# A helical minibinder against a Bacillota histidine kinase

A cysteine lay midway along the binding site on this Bacillota histidine kinase, set in a helical surface rich in leucine and bordered by charged side chains. The 64-residue binder laid two helices across it.

Target sequence: MNGAVEMERDRECRLLLNDLNDILSEQCLEQRVRCRYLNDPVQELAECINQLLDICERAVTMTLDIENDYRTMRAELQSNIRNPLSCIKTSCFLINSLAEKENIQSEKLQEYLQIIETAAEDIESTLK

Starting binder: MLDDEDEELLREFAEASSEVGKLAKKLAKFGGEAAEELIELALRLIDAVTDPVVEPIRRRRRRR

Structure prediction before any mutation:
Amino acid sequence: MNGAVEMERDRECRLLLNDLNDILSEQCLEQRVRCRYLNDPVQELAECINQLLDICERAVTMTLDIENDYRTMRAELQSNIRNPLSCIKTSCFLINSLAEKENIQSEKLQEYLQIIETAAEDIESTLK
Amino acid sequence: MLDDEDEELLREFAEASSEVGKLAKKLAKFGGEAAEELIELALRLIDAVTDPVVEPIRRRRRRR
């Protein structure tokens, strides 16, 4: 009877081996191995391999979800801040142009416009 | 929290990996070419999935 048990165990090991090899060669964390084996150590190993794959699939999915959320938030931040910064820079240009046209020579005006433009550029650079 | 979920995930991974090793040793006691190949491939699975599980957690901890 030892020979028949050894042959059945060997057959079940080969079935599990084939399933595991398929998963590794295709790098597919969604695949599972068969887990209907009569040999208790083979059955327990198959169940444990599937548990490991469940953990790995959950880890990968969680990472992808986090990265997608981060990408979405970054795009929204850039849109919500980039347009007002462009408006500020354009307004500084128009104010400076008007001051030149009206022959307004104020050292304080030029100083304040430069501070505003520098702050806008600093914010743009930080957002990148 | 992300830190609590990450710690639980690492613990589950370590426990499952350790259990695979224990079952592989139990199966190795019977011998046979198929069992030896299965054990090696199971260990290769653990190696292959370790970085996808662990590295994202390390990166999140560094960002704090």
């Amino acid at each position: 009877m030892n020979g028949a048990v050894e042959m059945e165990r060997d057959r079940e090991c080969r079935l599990l081996l084939n399933d595991l090899n398929d998963i590794l060669s295709e790098q597919c964390l969604e695949q599972r191995v068969r887990c209907r084996y009569l040999n208790d150590p083979v059955q327990e190993l198959a169940e444990c391999i599937n548990q490991l794959l469940d953990i790995c699939e959950r880890a990968v999915t969680m990472t992808l979800d986090i990265e997608n959320d981060y990408r979405t938030m970054r795009a929204e931040l850039q849109s919500n801040i980039r347009n007002p910064l462009s408006c500020i820079k354009t307004s500084c240009f128009l104010i400076n142009s008007l001051a030149e046209k009206e022959n307004i020579q104020s050292e304080k005006l030029q100083e304040y416009l430069q501070i505003i433009e520098t702050a806008a550029e600093d914010i743009e650079s930080t957002l990148k | 929290m992300l830190d609590d979920e990450d710690e639980e995930l690492l613990r589950e991974f370590a426990e499952a990996s350790s259990e695979v090793g224990k079952l592989a040793k139990k199966l190795a006691k019977f011998g046979g070419e198929a069992a030896e190949e299965l054990i090696e491939l199971a260990l290769r699975l653990i190696d292959a999935v370790t970085d996808p599980v662990v590295e994202p957690i390390r990166r999140r901890r560094r960002r704090r």

All structures and changes in binding were computed, and none was checked by experiment. Each mutant was built on and compared with the reference, the best design up to that point.

## The leucine-rich face and its edges

Introduced into the binder, A16W and L38I gave a far weaker predicted affinity. Binder W16 spread from target L52 onto C48, Q51 and I55, but I38 kept only C13 and L17, giving up the leucine's contacts with target L16 and L45. Either crowding by tryptophan or the shorter reach of isoleucine could have been responsible.

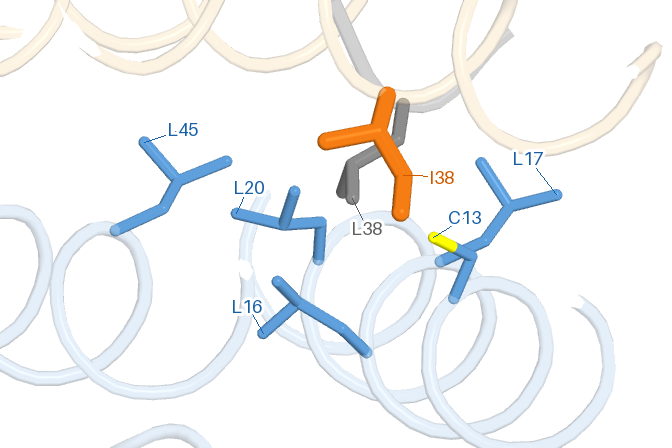
L38I near target C13, L16, L17, L20 and L45, with the old side chain gray, the new one orange and target residues blue. Each close-up shows one of several predicted models, with close polar atoms joined by dashes; some don't hold up in repeat predictions, and the text doesn't count them.

F30M with P56F was a predicted gain for binding. Binder M30 still packed against target R9 and P41 and added a backbone hydrogen bond to R9. At the opposite end, binder F56 traded the proline's contact with target T63 for M62 and I66, nonpolar partners suited to an aromatic ring. Neither mutation was tested alone, and both entered the reference.

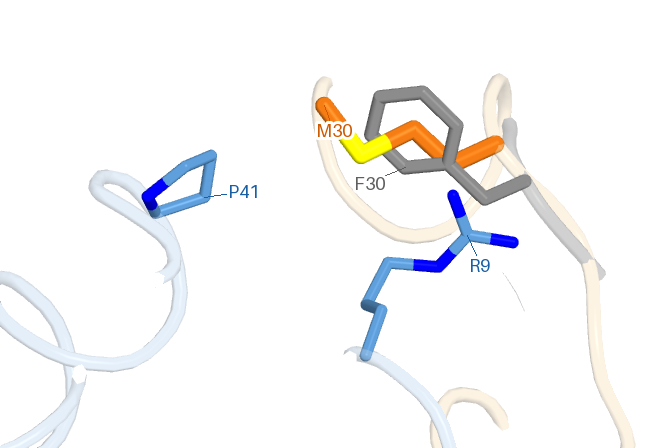
F30M beside target R9 and P41.

With M30L, E33P, A35S and R59E, binding was likely to be much poorer. Binder L30 kept the hydrogen bond to target R9 but lost P41, and E59 replaced a salt bridge to target E67 with like charges in close proximity. Binder P33 and S35 only grazed the target, though proline may have disturbed helix 2.

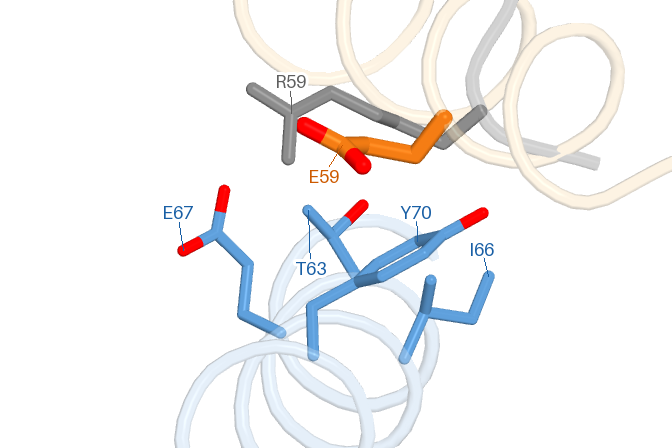
R59E near target T63, I66, E67 and Y70.

The L41V/L45T mutant's computed affinity decreased. Binder V41 retained target L17 and L20 but no longer reached N21 or L24, while T45 left target I49 and L52 for L20. Both replacements were shorter and β-branched, so they probably filled this hydrophobic surface less well.

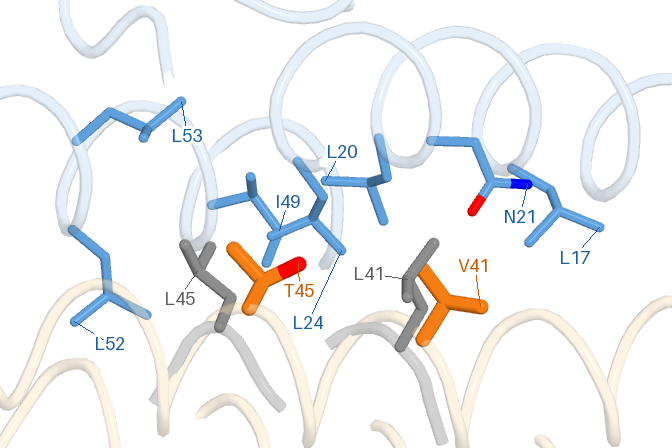
L41V and L45T among target L17, L20, N21, L24, I49, L52 and L53.

Together, L23K, A34Y, A42Y and L45W left predicted affinity severely compromised. The mutant could not be placed on the target with confidence, so its contacts were unknown. Binder L23 had rested on target E44 and L45, A34 on C13, and L45 on I49 and L52; the added aromatic rings may have been too large to fit.

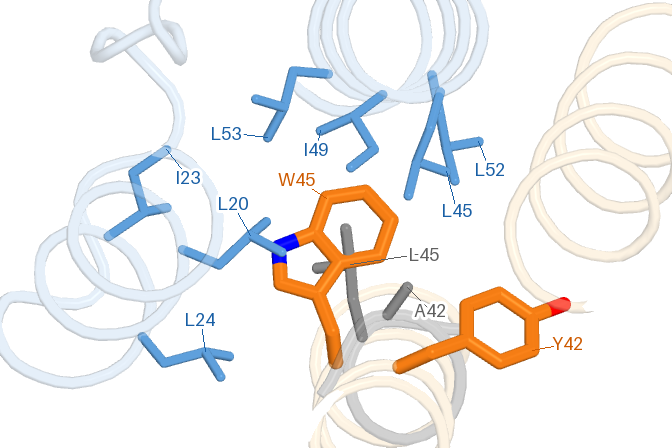
L45W and A42Y with target L20, I23, L24, L45, I49, L52 and L53.

## Helix 1 and the cysteine contacts

E12L, F13W, M30E and A42M were a large loss for modelled binding. Again no reliable complex emerged. The mutations removed the carboxylate that paired binder E12 with target R58, enlarged the ring that lay on target L52 and I55, and put a charge where binder M30 had met target P41. Their separate effects could not be resolved.

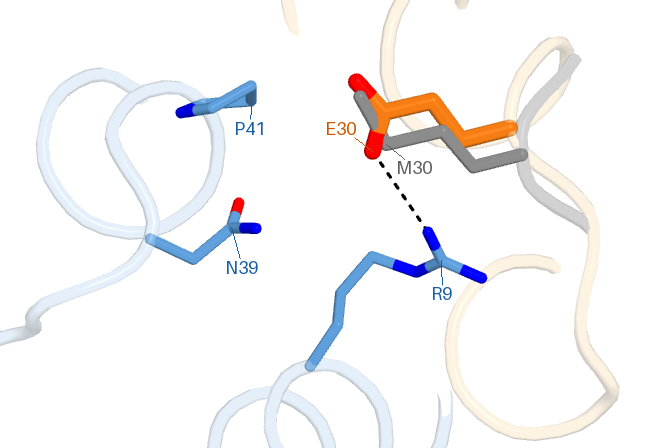
M30E near target R9, N39 and P41.

Once E19Y, A35K, L38Y and F56W were made, binding was expected to be far poorer. The binding mode became uncertain. Binder L38 had nestled among target C13, L16, L17 and L45, plausibly a poor home for tyrosine's bulk and hydroxyl. Larger side chains also replaced those facing target C48, C13 and the M62/I66 patch.

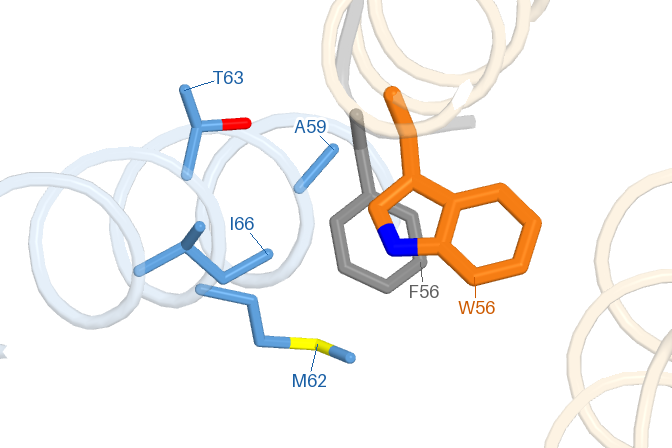
F56W near target A59, M62, T63 and I66, with the mutant laid onto the earlier design's pose.

The A34G/A35F mutant's predicted affinity dropped sharply. Binder F35 gained packing on target R9, C13 and V42, but G34 only brushed C13, where alanine had packed. Binder M30 also lost its hydrogen bond to target R9. Glycine may have loosened the start of helix 2, or the new ring may have displaced its neighbors.

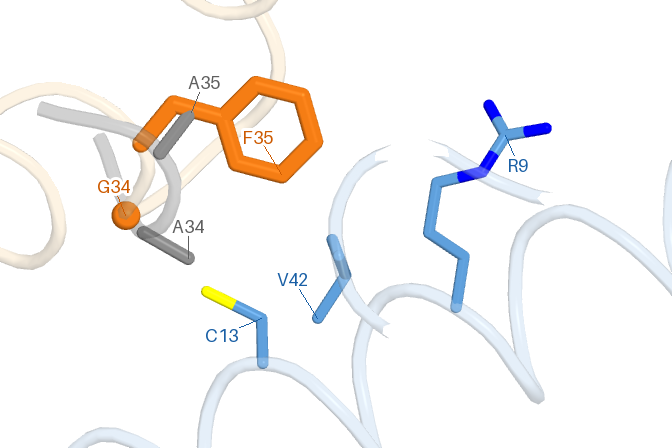
A34G and A35F near target R9, C13 and V42, with the old binder laid onto the new pose.

The combination of D6E, E19N, P52A and R61Q improved the computed affinity. Binder N19 stayed on target C48 without the glutamate's like-charge approach to target E44. Binder A52 touched target C56 and V60 more lightly than proline had, while V49 gained target I55 and F56 gained A59. Positions 6 and 61 made no steady contact before or after. Less repulsion and a more regular helix were plausible explanations, though neither was isolated. This mutant became the reference.

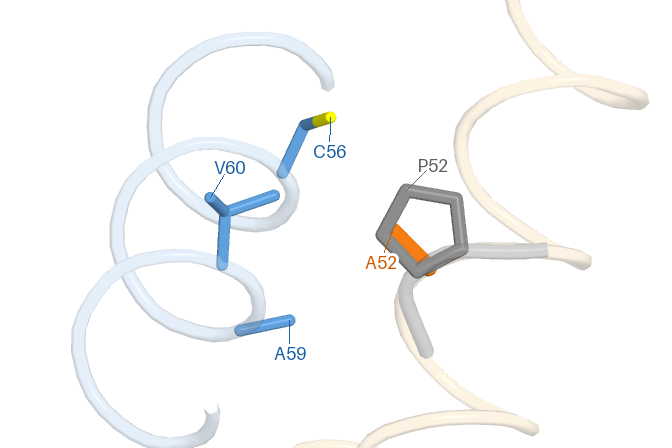
P52A facing target C56, A59 and V60.

## Packing along helix 2

F13W, M30T, L38F and R60I were a heavy predicted loss for binding. Binder W13 lost target L52, T30 lost P41 and the hydrogen bond to R9, and I60 scarcely reached I66. Binder F38 moved off target C13 and L17 toward L20 and I49. Like isoleucine earlier, it did not reproduce leucine's contacts, suggesting that shape mattered as well as hydrophobicity.

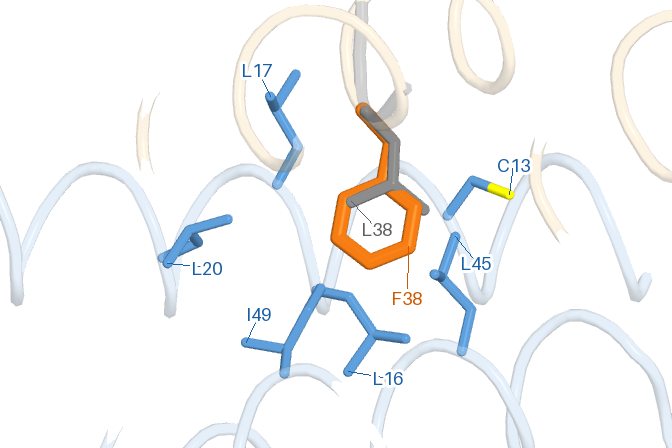
L38F among target C13, L16, L17, L20, L45 and I49.

With L23R, M30Y, L45M and F56M in place, binding was likely to be poorer. Binder R23 formed a salt bridge with target E44, and M45 extended to target L20 and L24. However, the binder shifted: R23 and Y30 both lacked the earlier contact with target P41, Y30 lost the hydrogen bond to R9, and M56 lost I66. The central gains apparently did not offset losses at the ends.

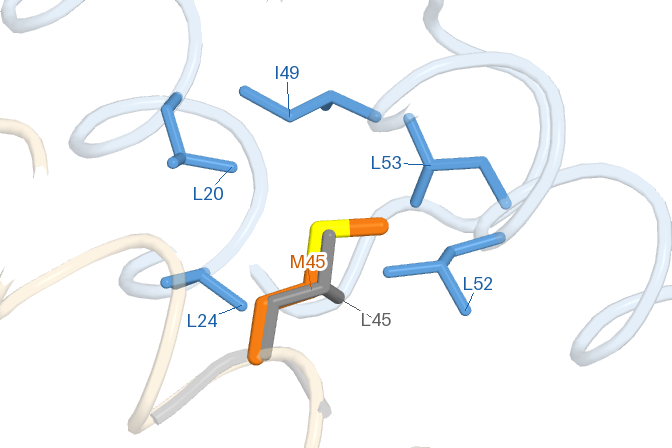
L45M near target L20, L24, I49, L52 and L53, with the old binder laid onto the new pose.

The V49I/F56L mutant's modelled affinity fell. In a shifted pose, binder I49 kept target L52 and C56 but lost I55, and L56 lay on target M62 and T63, leaving A59 and I66. As with methionine, a nonaromatic side chain at 56 did not cover the patch that phenylalanine had.

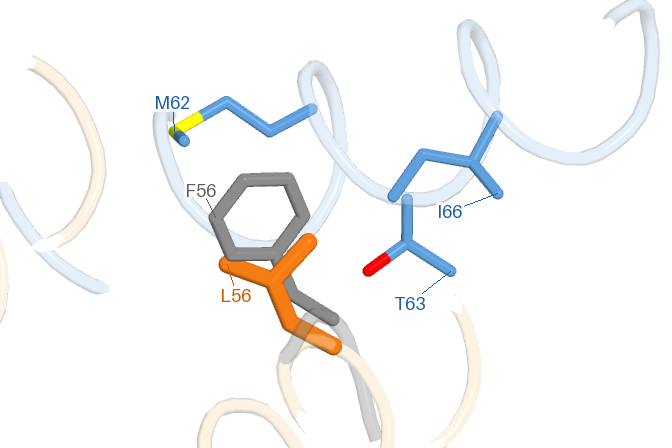
F56L near target M62, T63 and I66, with the old binder laid onto the new pose.

## The rim of the site

Introducing E5D, A34G, E37D and V53I greatly weakened predicted affinity. Binder D37 gained a salt bridge to target R14 but stopped packing on L17. Binder D5 and G34 kept only faint contact with target M62 and C13, respectively, and I53 remained marginal. The binder moved, picking up target L77 and L127 outside the site while F56 lost target A59 and I66.

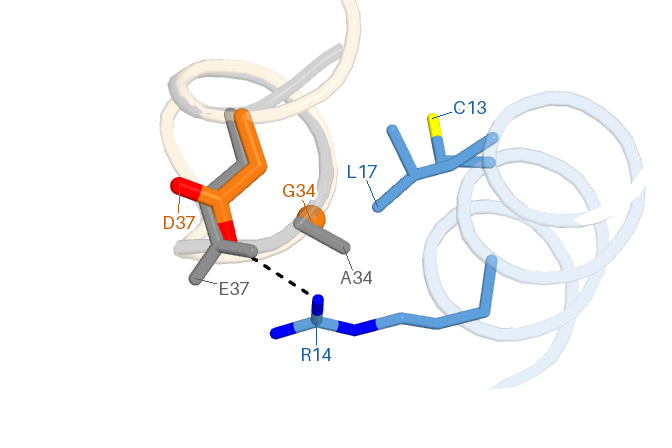
A34G and E37D near target C13, R14 and L17, with the old binder laid onto the new pose.

E5M, E8R, G31L and L41F amounted to a large loss for computed binding. No dependable pose was found. Phenylalanine may have crowded the space binder L41 filled against target L17, L20, N21 and L24, or the loop near target R9 may have needed the flexibility of binder G31. Binder E5 had lain on target M62, and E8 had lacked a steady partner.

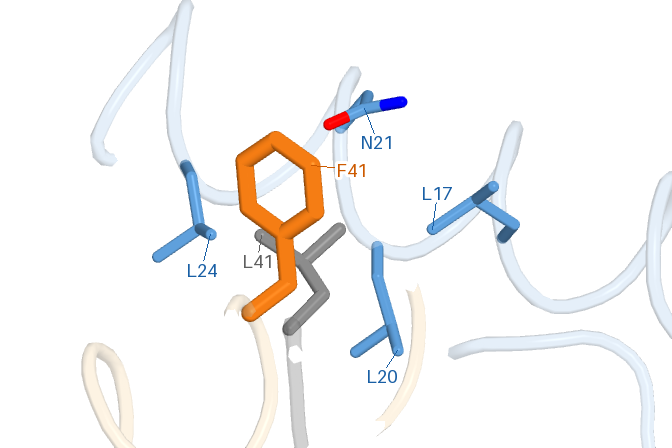
L41F with target L17, L20, N21 and L24.

With A42L and R59E, binding was expected to be comparable. Binder L42 packed on target L20, L45 and I49, where alanine had only skimmed L20. Binder E59 lost the salt bridge to target E67 but lay against T63 and I66. The effects may have cancelled, or both may have been small; either way, R59E alone seemed unlikely to explain the earlier large loss that included it. The reference was unchanged.

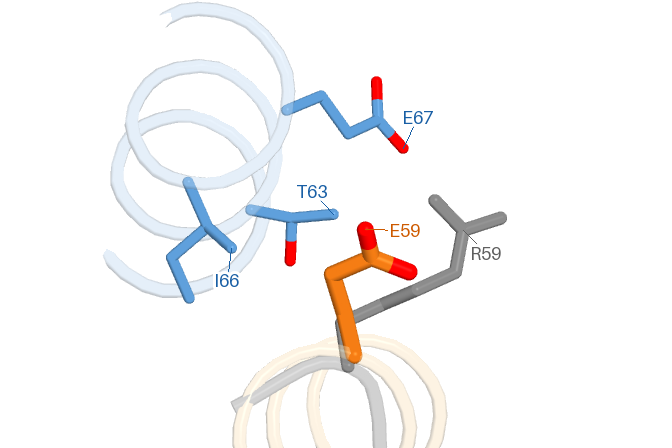
R59E beside target T63, I66 and E67.

The E5Y/L9I/S17V/R63E mutant's predicted affinity decreased. Binder Y5 left target M62, I9 held I55 only loosely, and E63 nearly lost I66. The pose shifted, bringing binder V17 onto target A120 and taking binder F56 and R60 off target I66, which probably weakened that end of the interface.

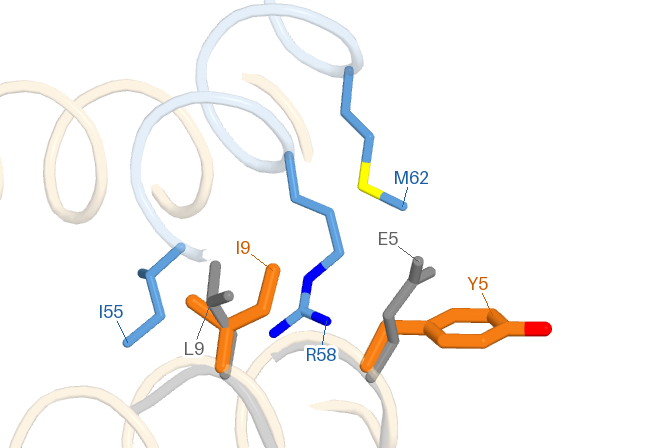
L9I and E5Y near target I55, R58 and M62, with the old binder laid onto the new pose.

## The whole interface

The best design carried D6E, E19N, F30M, P52A, P56F and R61Q. It had a confidently modelled interface and was predicted to bind far better than the starting binder.

Final binder: MLDDEEEELLREFAEASSNVGKLAKKLAKMGGEAAEELIELALRLIDAVTDAVVEFIRRRQRRR

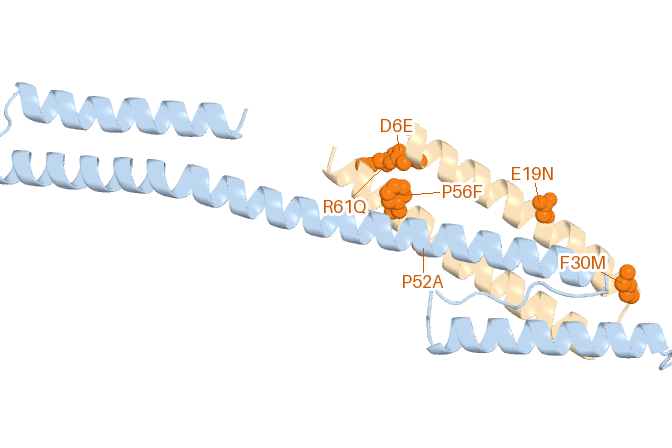
The final complex, with the target pale blue, the binder pale orange and side chains that differ from the start as orange spheres.

Because mutations came in groups, the preferences at individual positions were inferences. The predictions favored a hydrophobic core of binder leucines: L38 against target C13, L16, L17 and L45; L41 against target L17, L20, N21 and L24; and L45 against target I49, L52 and L53. Binder L9, F13 and V49 extended this core along target L52, I55 and C56, with binder A34 a compact partner for target C13.

At the ends, they favored methionine at binder position 30, on target R9 and P41, and phenylalanine at 56, on target A59, M62 and I66. Around the rim, the best design kept binder E12 paired with target R58, a neutral residue at 19 near target E44, and no proline at 52 or 56.

The predictions argued against β-branched or aromatic replacements for the core leucines, glycine at binder position 34, and several bulky additions at once. New contacts, even salt bridges, brought no predicted gain when the binder also slipped from target I66.